The target was 7,8-dihydroneopterin aldolase from Weeksellaceae.

Target sequence: MISEIHLNNIKIYAYHGCLPEENLTGAWYVVNLRVEVDLTQAGKTDDLQHTINYADLSEIIHRRMKQKSNLLEKVCYDILAEIKNYSDQIEGAEIQLAKLDPPMPGNIESASVKMYQKFKPKIHF

Starting minibinder sequence: EHELDVRVERLGRDRYSDEYRYRLRYRFDDGRVYEAEAEAERDRRSGRYSFDLYLNLPGREPRYFYMNLSNVDRFYERVVHVFENLYAEDQ

Predicted starting complex, target first:
Amino acid sequence: MISEIHLNNIKIYAYHGCLPEENLTGAWYVVNLRVEVDLTQAGKTDDLQHTINYADLSEIIHRRMKQKSNLLEKVCYDILAEIKNYSDQIEGAEIQLAKLDPPMPGNIESASVKMYQKFKPKIHF
Amino acid sequence: EHELDVRVERLGRDRYSDEYRYRLRYRFDDGRVYEAEAEAERDRRSGRYSFDLYLNLPGREPRYFYMNLSNVDRFYERVVHVFENLYAEDQ
């Protein structure tokens, strides 16, 4: 079974950016997360132990977004790293982070970074 | 209580845009008042605004903020964030 958990259109106000002015004005951001996980056992058993708690994924995203960074790439990288460490069940993750109303001319509604990482299985002894 | 006091003056209209001047005033609980001015241009085709916000608070260097926003309420929100954050730096 190929299965995914999605967290869609998480809207967060944050202060990322290289310009000092961006760190004062802030901006709205939209986060989209896709997590690759085998949900076969969760579907068979109706048991929470066999799935991923998306409330915890949401907390990872919100917690990192409160920490200002210069680059959206850094934010995305860090969130993927925390998701990898959260559970061995997660086989990969994709994040898209969009900054709404970026402070540039050209009538640009948003600028975004998308990153995907395939995770290696953790080996237990 | 904190509220943003706004005065808006229409400066003119050209082929593609409308121009405005904003005067903004924000009072803090300790009686301190921050003021700023902005000039705005609304692109009639897209409906978006560009704002050039000028801030010359006592004891600070003048600051300029450029913003391109979908509506004026987003501008008011941004100005409040700037004032609150600068106020917090002084505490």

All structures and binding outcomes here were computed, not measured in the lab.

The first design changed F to K at position 65 of the starting binder, the initial reference. For this binder, the mutation was predicted to hinder binding severely. On the binder's fifth strand, F65 had rested against target E21, L24 and T25; with lysine there, the binder could not be placed reliably on the target. A flexible, charged chain was probably a poor substitute for a broad nonpolar ring. The reference stayed unchanged.

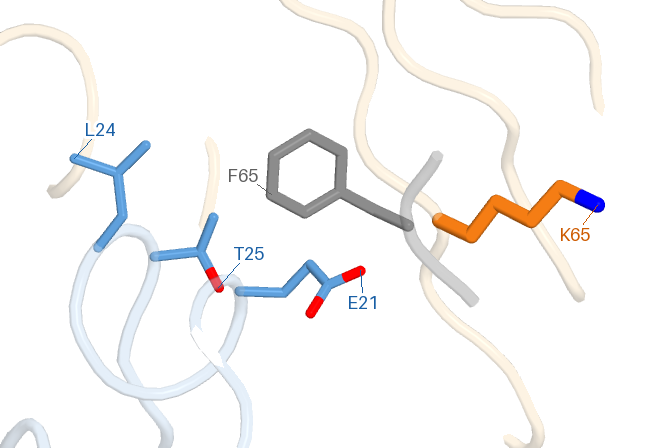
F to K at position 65 beside target E21, L24 and T25, with the old side chain gray, the new one orange and target residues blue. Here and below, any dashes link polar atoms that lie close in one sampled model; the text follows the consensus of the predictions, so the two can differ.

The next design changed R to V at position 78. The predicted outcome for engagement of the target was a loss. Valine, on the binder's first helix, still touched target T25 but could not replace arginine's hydrogen bond to the G26 backbone. Binder R74 gained contacts with target W28 and D101, while binder Y66 lost its hold on target P103, M104 and P105. The losses apparently outweighed the gains, and arginine was retained.

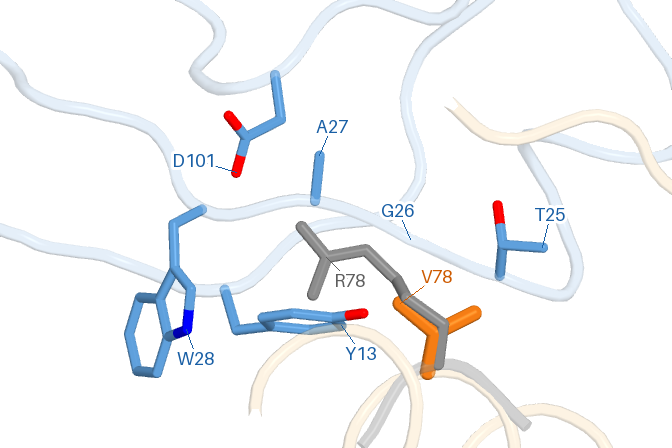
R to V at position 78, with target Y13, T25, G26, A27, W28 and D101.

Carrying H to R at position 81, the binder was expected to attach to the target more firmly. Both residues, from the same helix, lay against target Y13 and hydrogen-bonded to Y15, so the contacts alone did not explain the gain. Arginine's longer reach and flat charged end may have suited the two tyrosines better. This design became the reference.

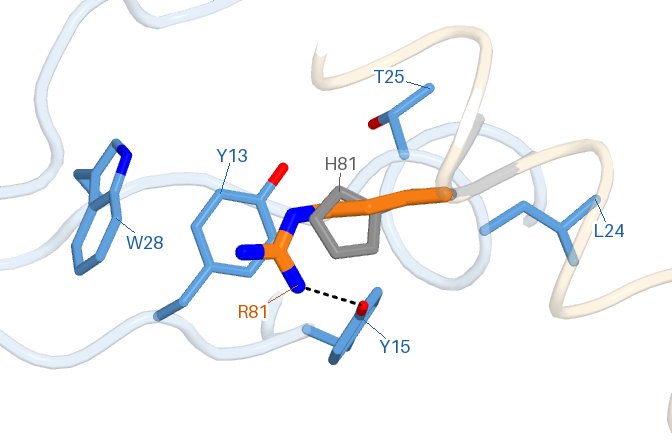
H to R at position 81, with target Y13, Y15, L24, T25 and W28.

Two mutations came together next, Y to W at position 34 and S to A at position 70. Relative to the reference, the pair seemed to favor complex formation in the prediction. Position 34, on the third strand, had no consistent target contact with either residue, and loop position 70 only grazed target D101 before and after. Elsewhere, binder S46 gained a hydrogen bond to target N107, and binder R78 a salt bridge to target D101. The benefit may have been indirect, and neither mutation could be credited alone. Both entered the reference.

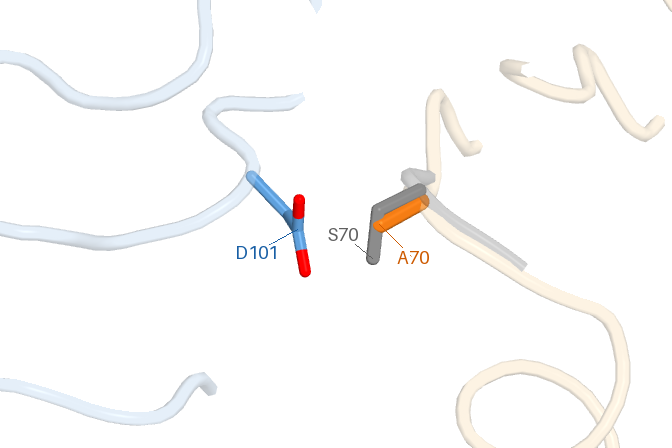
S to A at position 70, with target D101.

For this binder, D to N at position 52 was predicted to be roughly binding-neutral. Neither residue at this fourth-strand position made lasting contact with the target, which probably explained why removing a negative charge mattered little. The mutation was not carried forward.

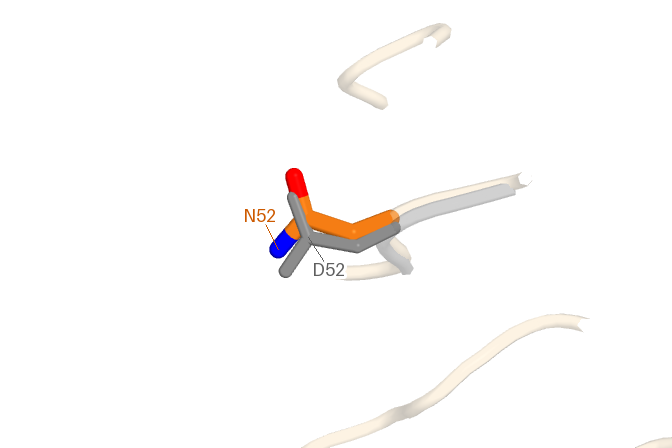
D to N at position 52, with no target residue near enough to draw.

The computed outcome of R to H at position 48 was a loss of target engagement. From the fourth strand, arginine had formed a salt bridge with target D101 and leaned on N107. Histidine, shorter and mostly uncharged, kept only the N107 contact. A new hydrogen bond from binder N68 to the backbone of target M104 apparently did not make up for the missing charge pair. The reference kept R48.

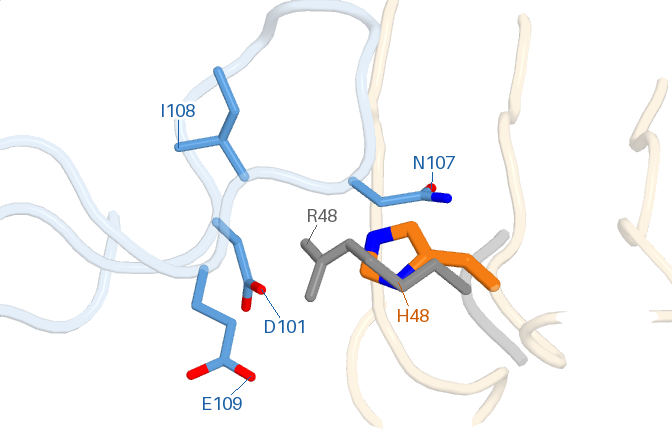
R to H at position 48, with target D101, N107, I108 and E109.

Carrying both R to D at position 48 and L to Y at position 69, the binder was expected to attach far less firmly. Binder R48 and fifth-strand L69 had both met target D101, and their replacement left no dependable model of the complex. Aspartate may have repelled D101, and tyrosine may have crowded it, but the two effects could not be separated. Both mutations were dropped.

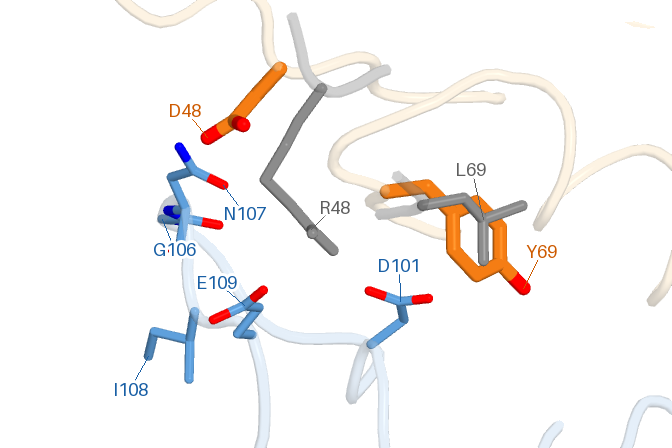
R to D at position 48 and L to Y at position 69, with target D101, G106, N107, I108 and E109.

Relative to the reference, A to E at position 70 seemed to disfavor the modelled complex. The small, neutral alanine had merely brushed target D101, whereas glutamate brought a second negative charge close to it. Repulsion between the two carboxylates was the likely cost, and alanine stayed.

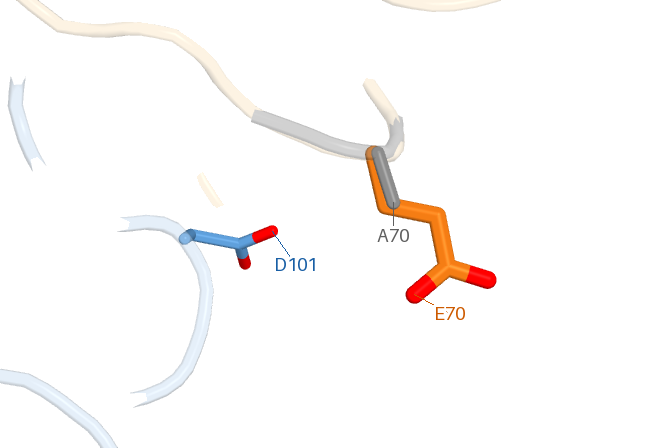
A to E at position 70, with target D101.

For this binder, R to P at position 81 was predicted to hinder binding greatly. Proline touched target Y13 and Y15 but lacked arginine's hydrogen bond to Y15. Binder R78 also lost its packing and hydrogen bond with target Y13, although new backbone-involving hydrogen bonds linked binder E77 to target Y13 and binder R78 to target L100. Having no backbone amide hydrogen, proline may also have distorted the helix that carried these residues. The reference kept R81.

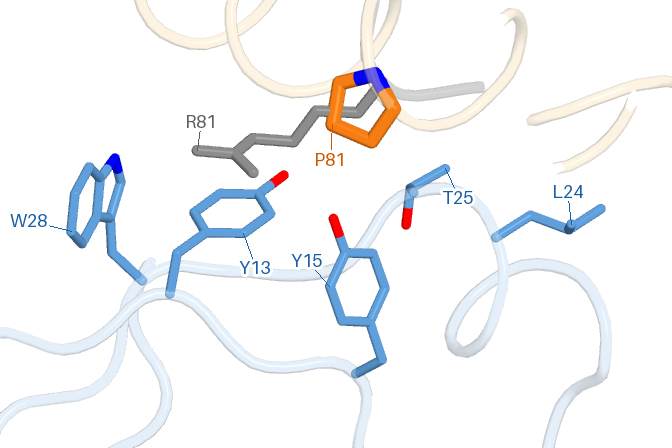
R to P at position 81, with target Y13, Y15, L24, T25 and W28.

Another design combined F to I at position 65 with R to M at position 81. The predicted outcome for engagement of the target was a large loss. Isoleucine still met target E21 and T25 but no longer reached L24. Methionine stayed against target Y13 without the hydrogen bond to Y15. Binder A70 gained a backbone hydrogen bond to target D101, yet each mutated position had given up an interaction, and either or both could have been responsible. Neither mutation was kept.

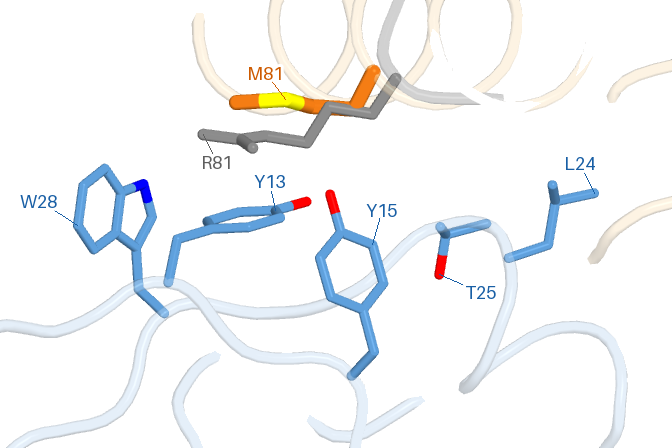
R to M at position 81, with target Y13, Y15, L24, T25 and W28.

Carrying Y to R at position 66, the binder was expected to hold the target much less firmly. This fifth-strand tyrosine had covered target P103, M104 and P105, a nonpolar stretch well suited to an aromatic ring. Arginine found no stable contact, probably because that surface offered its charge no partner. Binder R78 also lost its packing against target Y13 and its salt bridge to D101. Tyrosine remained in the reference.

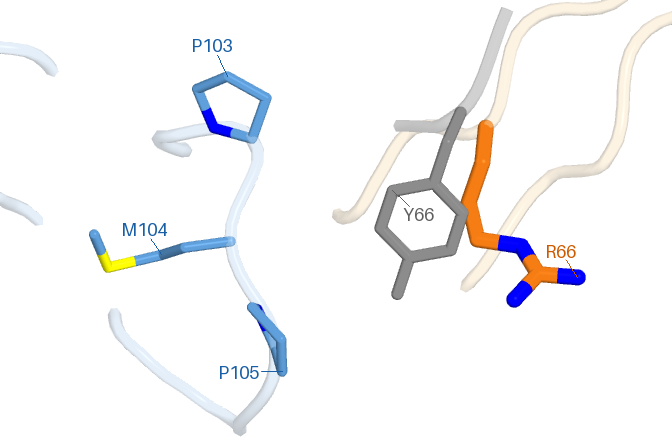
Y to R at position 66, with target P103, M104 and P105.

Relative to the reference, N to Q at position 85 was predicted to disfavor complex formation. From the binder helix, asparagine had hydrogen-bonded to the backbone of target L24. Glutamine, one carbon longer, bonded to target Y15 instead and lay against Y15 and L24, while binder R74 came close to the similarly charged target K11. The lost backbone bond or the new repulsion may have outweighed the added packing. Asparagine was retained.

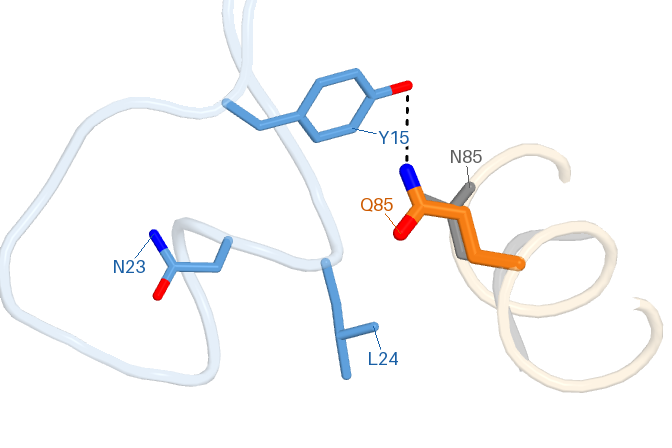
N to Q at position 85, with target Y15, N23 and L24.

The next design paired Y to R at position 66 with A to S at position 70. For this binder, the pair was computed to hinder binding severely. Arginine again gave up the contacts with target P103, M104 and P105, and binder R78 again lost its salt bridge to target D101. Serine, like alanine, only skimmed D101. Since the position 66 mutation had caused a large loss alone, it probably accounted for most of this one. The reference did not change.

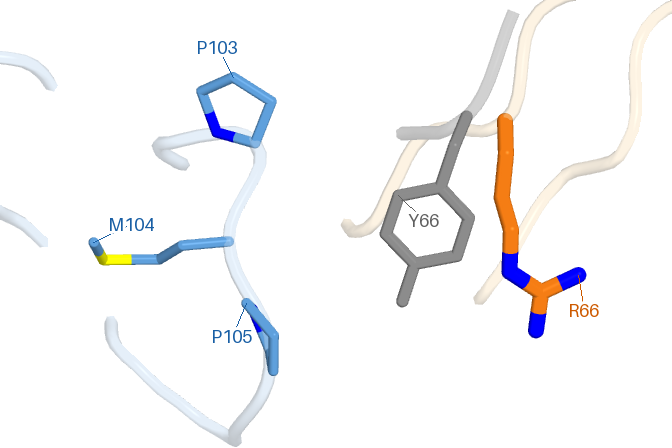
Y to R at position 66, shown with target P103, M104 and P105.

The predicted outcome of E to T at position 37 was essentially no change in target engagement. Neither glutamate nor threonine at this third-strand site held a contact with the target, so there was apparently little to gain or lose. The reference kept glutamate.

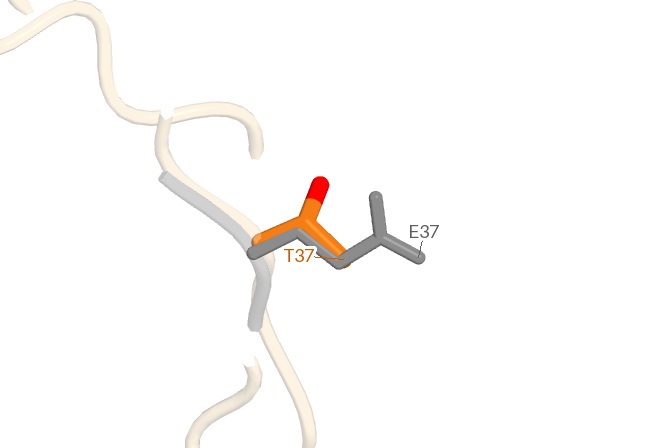
E to T at position 37, with no target residue close enough to show.

Carrying L to V at position 69, the binder was expected to attach more firmly. Valine kept leucine's contact with target D101, and the differences appeared around it. Binder R48 reached target E109, binder N68 hydrogen-bonded to target N107, and binder A70 formed a backbone hydrogen bond to D101. In exchange, binder S46 lost its bond to N107, and binder R78 its contacts with target Y13. The smaller, strand-favoring valine may have let its neighbors settle better against the target loop. This design became the reference.

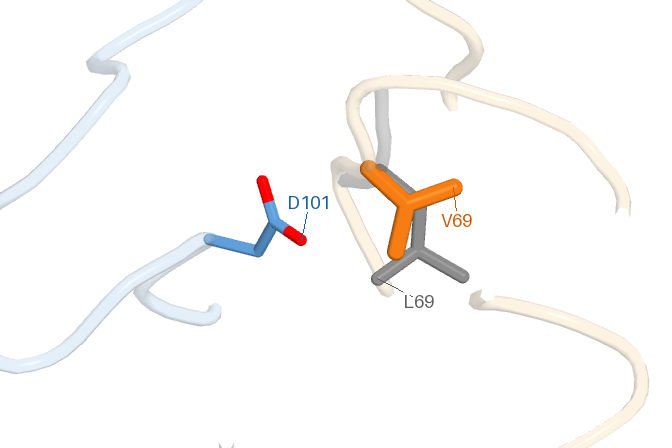
L to V at position 69, with target D101.

Relative to that reference, F to M at position 65 seemed to disfavor complex formation in the prediction. Methionine preserved the contacts with target E21 and L24 but lost T25, while binder N85 gained packing against L24. A flexible nonpolar chain apparently replaced only part of the ring's surface. Phenylalanine was retained.

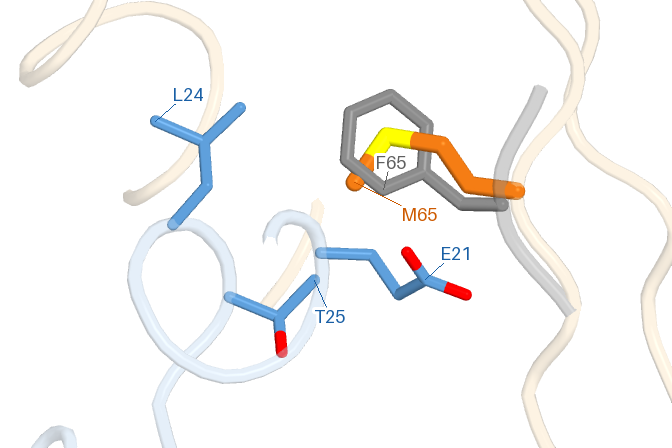
F to M at position 65, with target E21, L24 and T25.

The best design overall carried Y to W at position 34, L to V at position 69, S to A at position 70 and H to R at position 81. Its predicted binding was far better than that of the starting binder, and its interface was modelled with confidence.

Final minibinder sequence: EHELDVRVERLGRDRYSDEYRYRLRYRFDDGRVWEAEAEAERDRRSGRYSFDLYLNLPGREPRYFYMNVANVDRFYERVVRVFENLYAEDQ

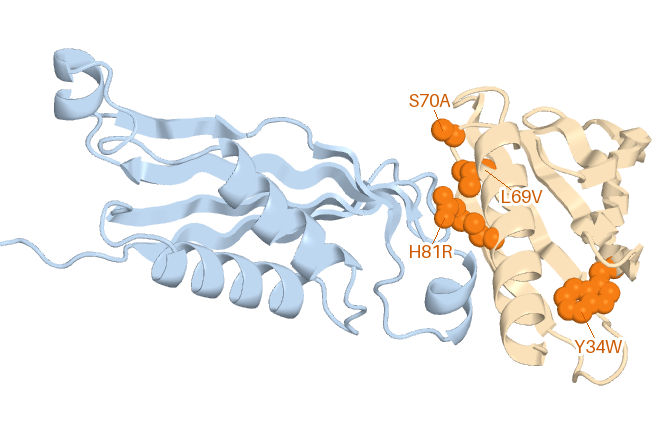
The whole final complex, with the target pale blue, the binder pale orange and the side chains that differ from the start as orange spheres.

Taken together, the predictions favored aromatic rings at two neighboring binder positions: F65 against target E21, L24 and T25, and Y66 over target P103, M104 and P105. Along the binder helix, they favored long, hydrogen-bonding arginines, with R78 meeting target T25 and the backbone of L100 and D101, and R81 meeting target Y13 and Y15. The short amide of binder N85 suited the backbone of target L24. Binder V82 and L86 added nonpolar packing on L24, and binder E77 met target Y13 and W28, though these positions were never varied. Around target D101, the preference was for a positive partner at binder position 48 and compact, uncharged residues at 69 and 70, with the caveat that alanine at 70 arrived together with tryptophan at 34.

The predictions disfavored replacing either interface ring with a charged chain, and even methionine fell short at position 65. They also argued against acidic residues near target D101, shorter replacements for the interface arginines, proline at helix position 81 and a longer amide at position 85.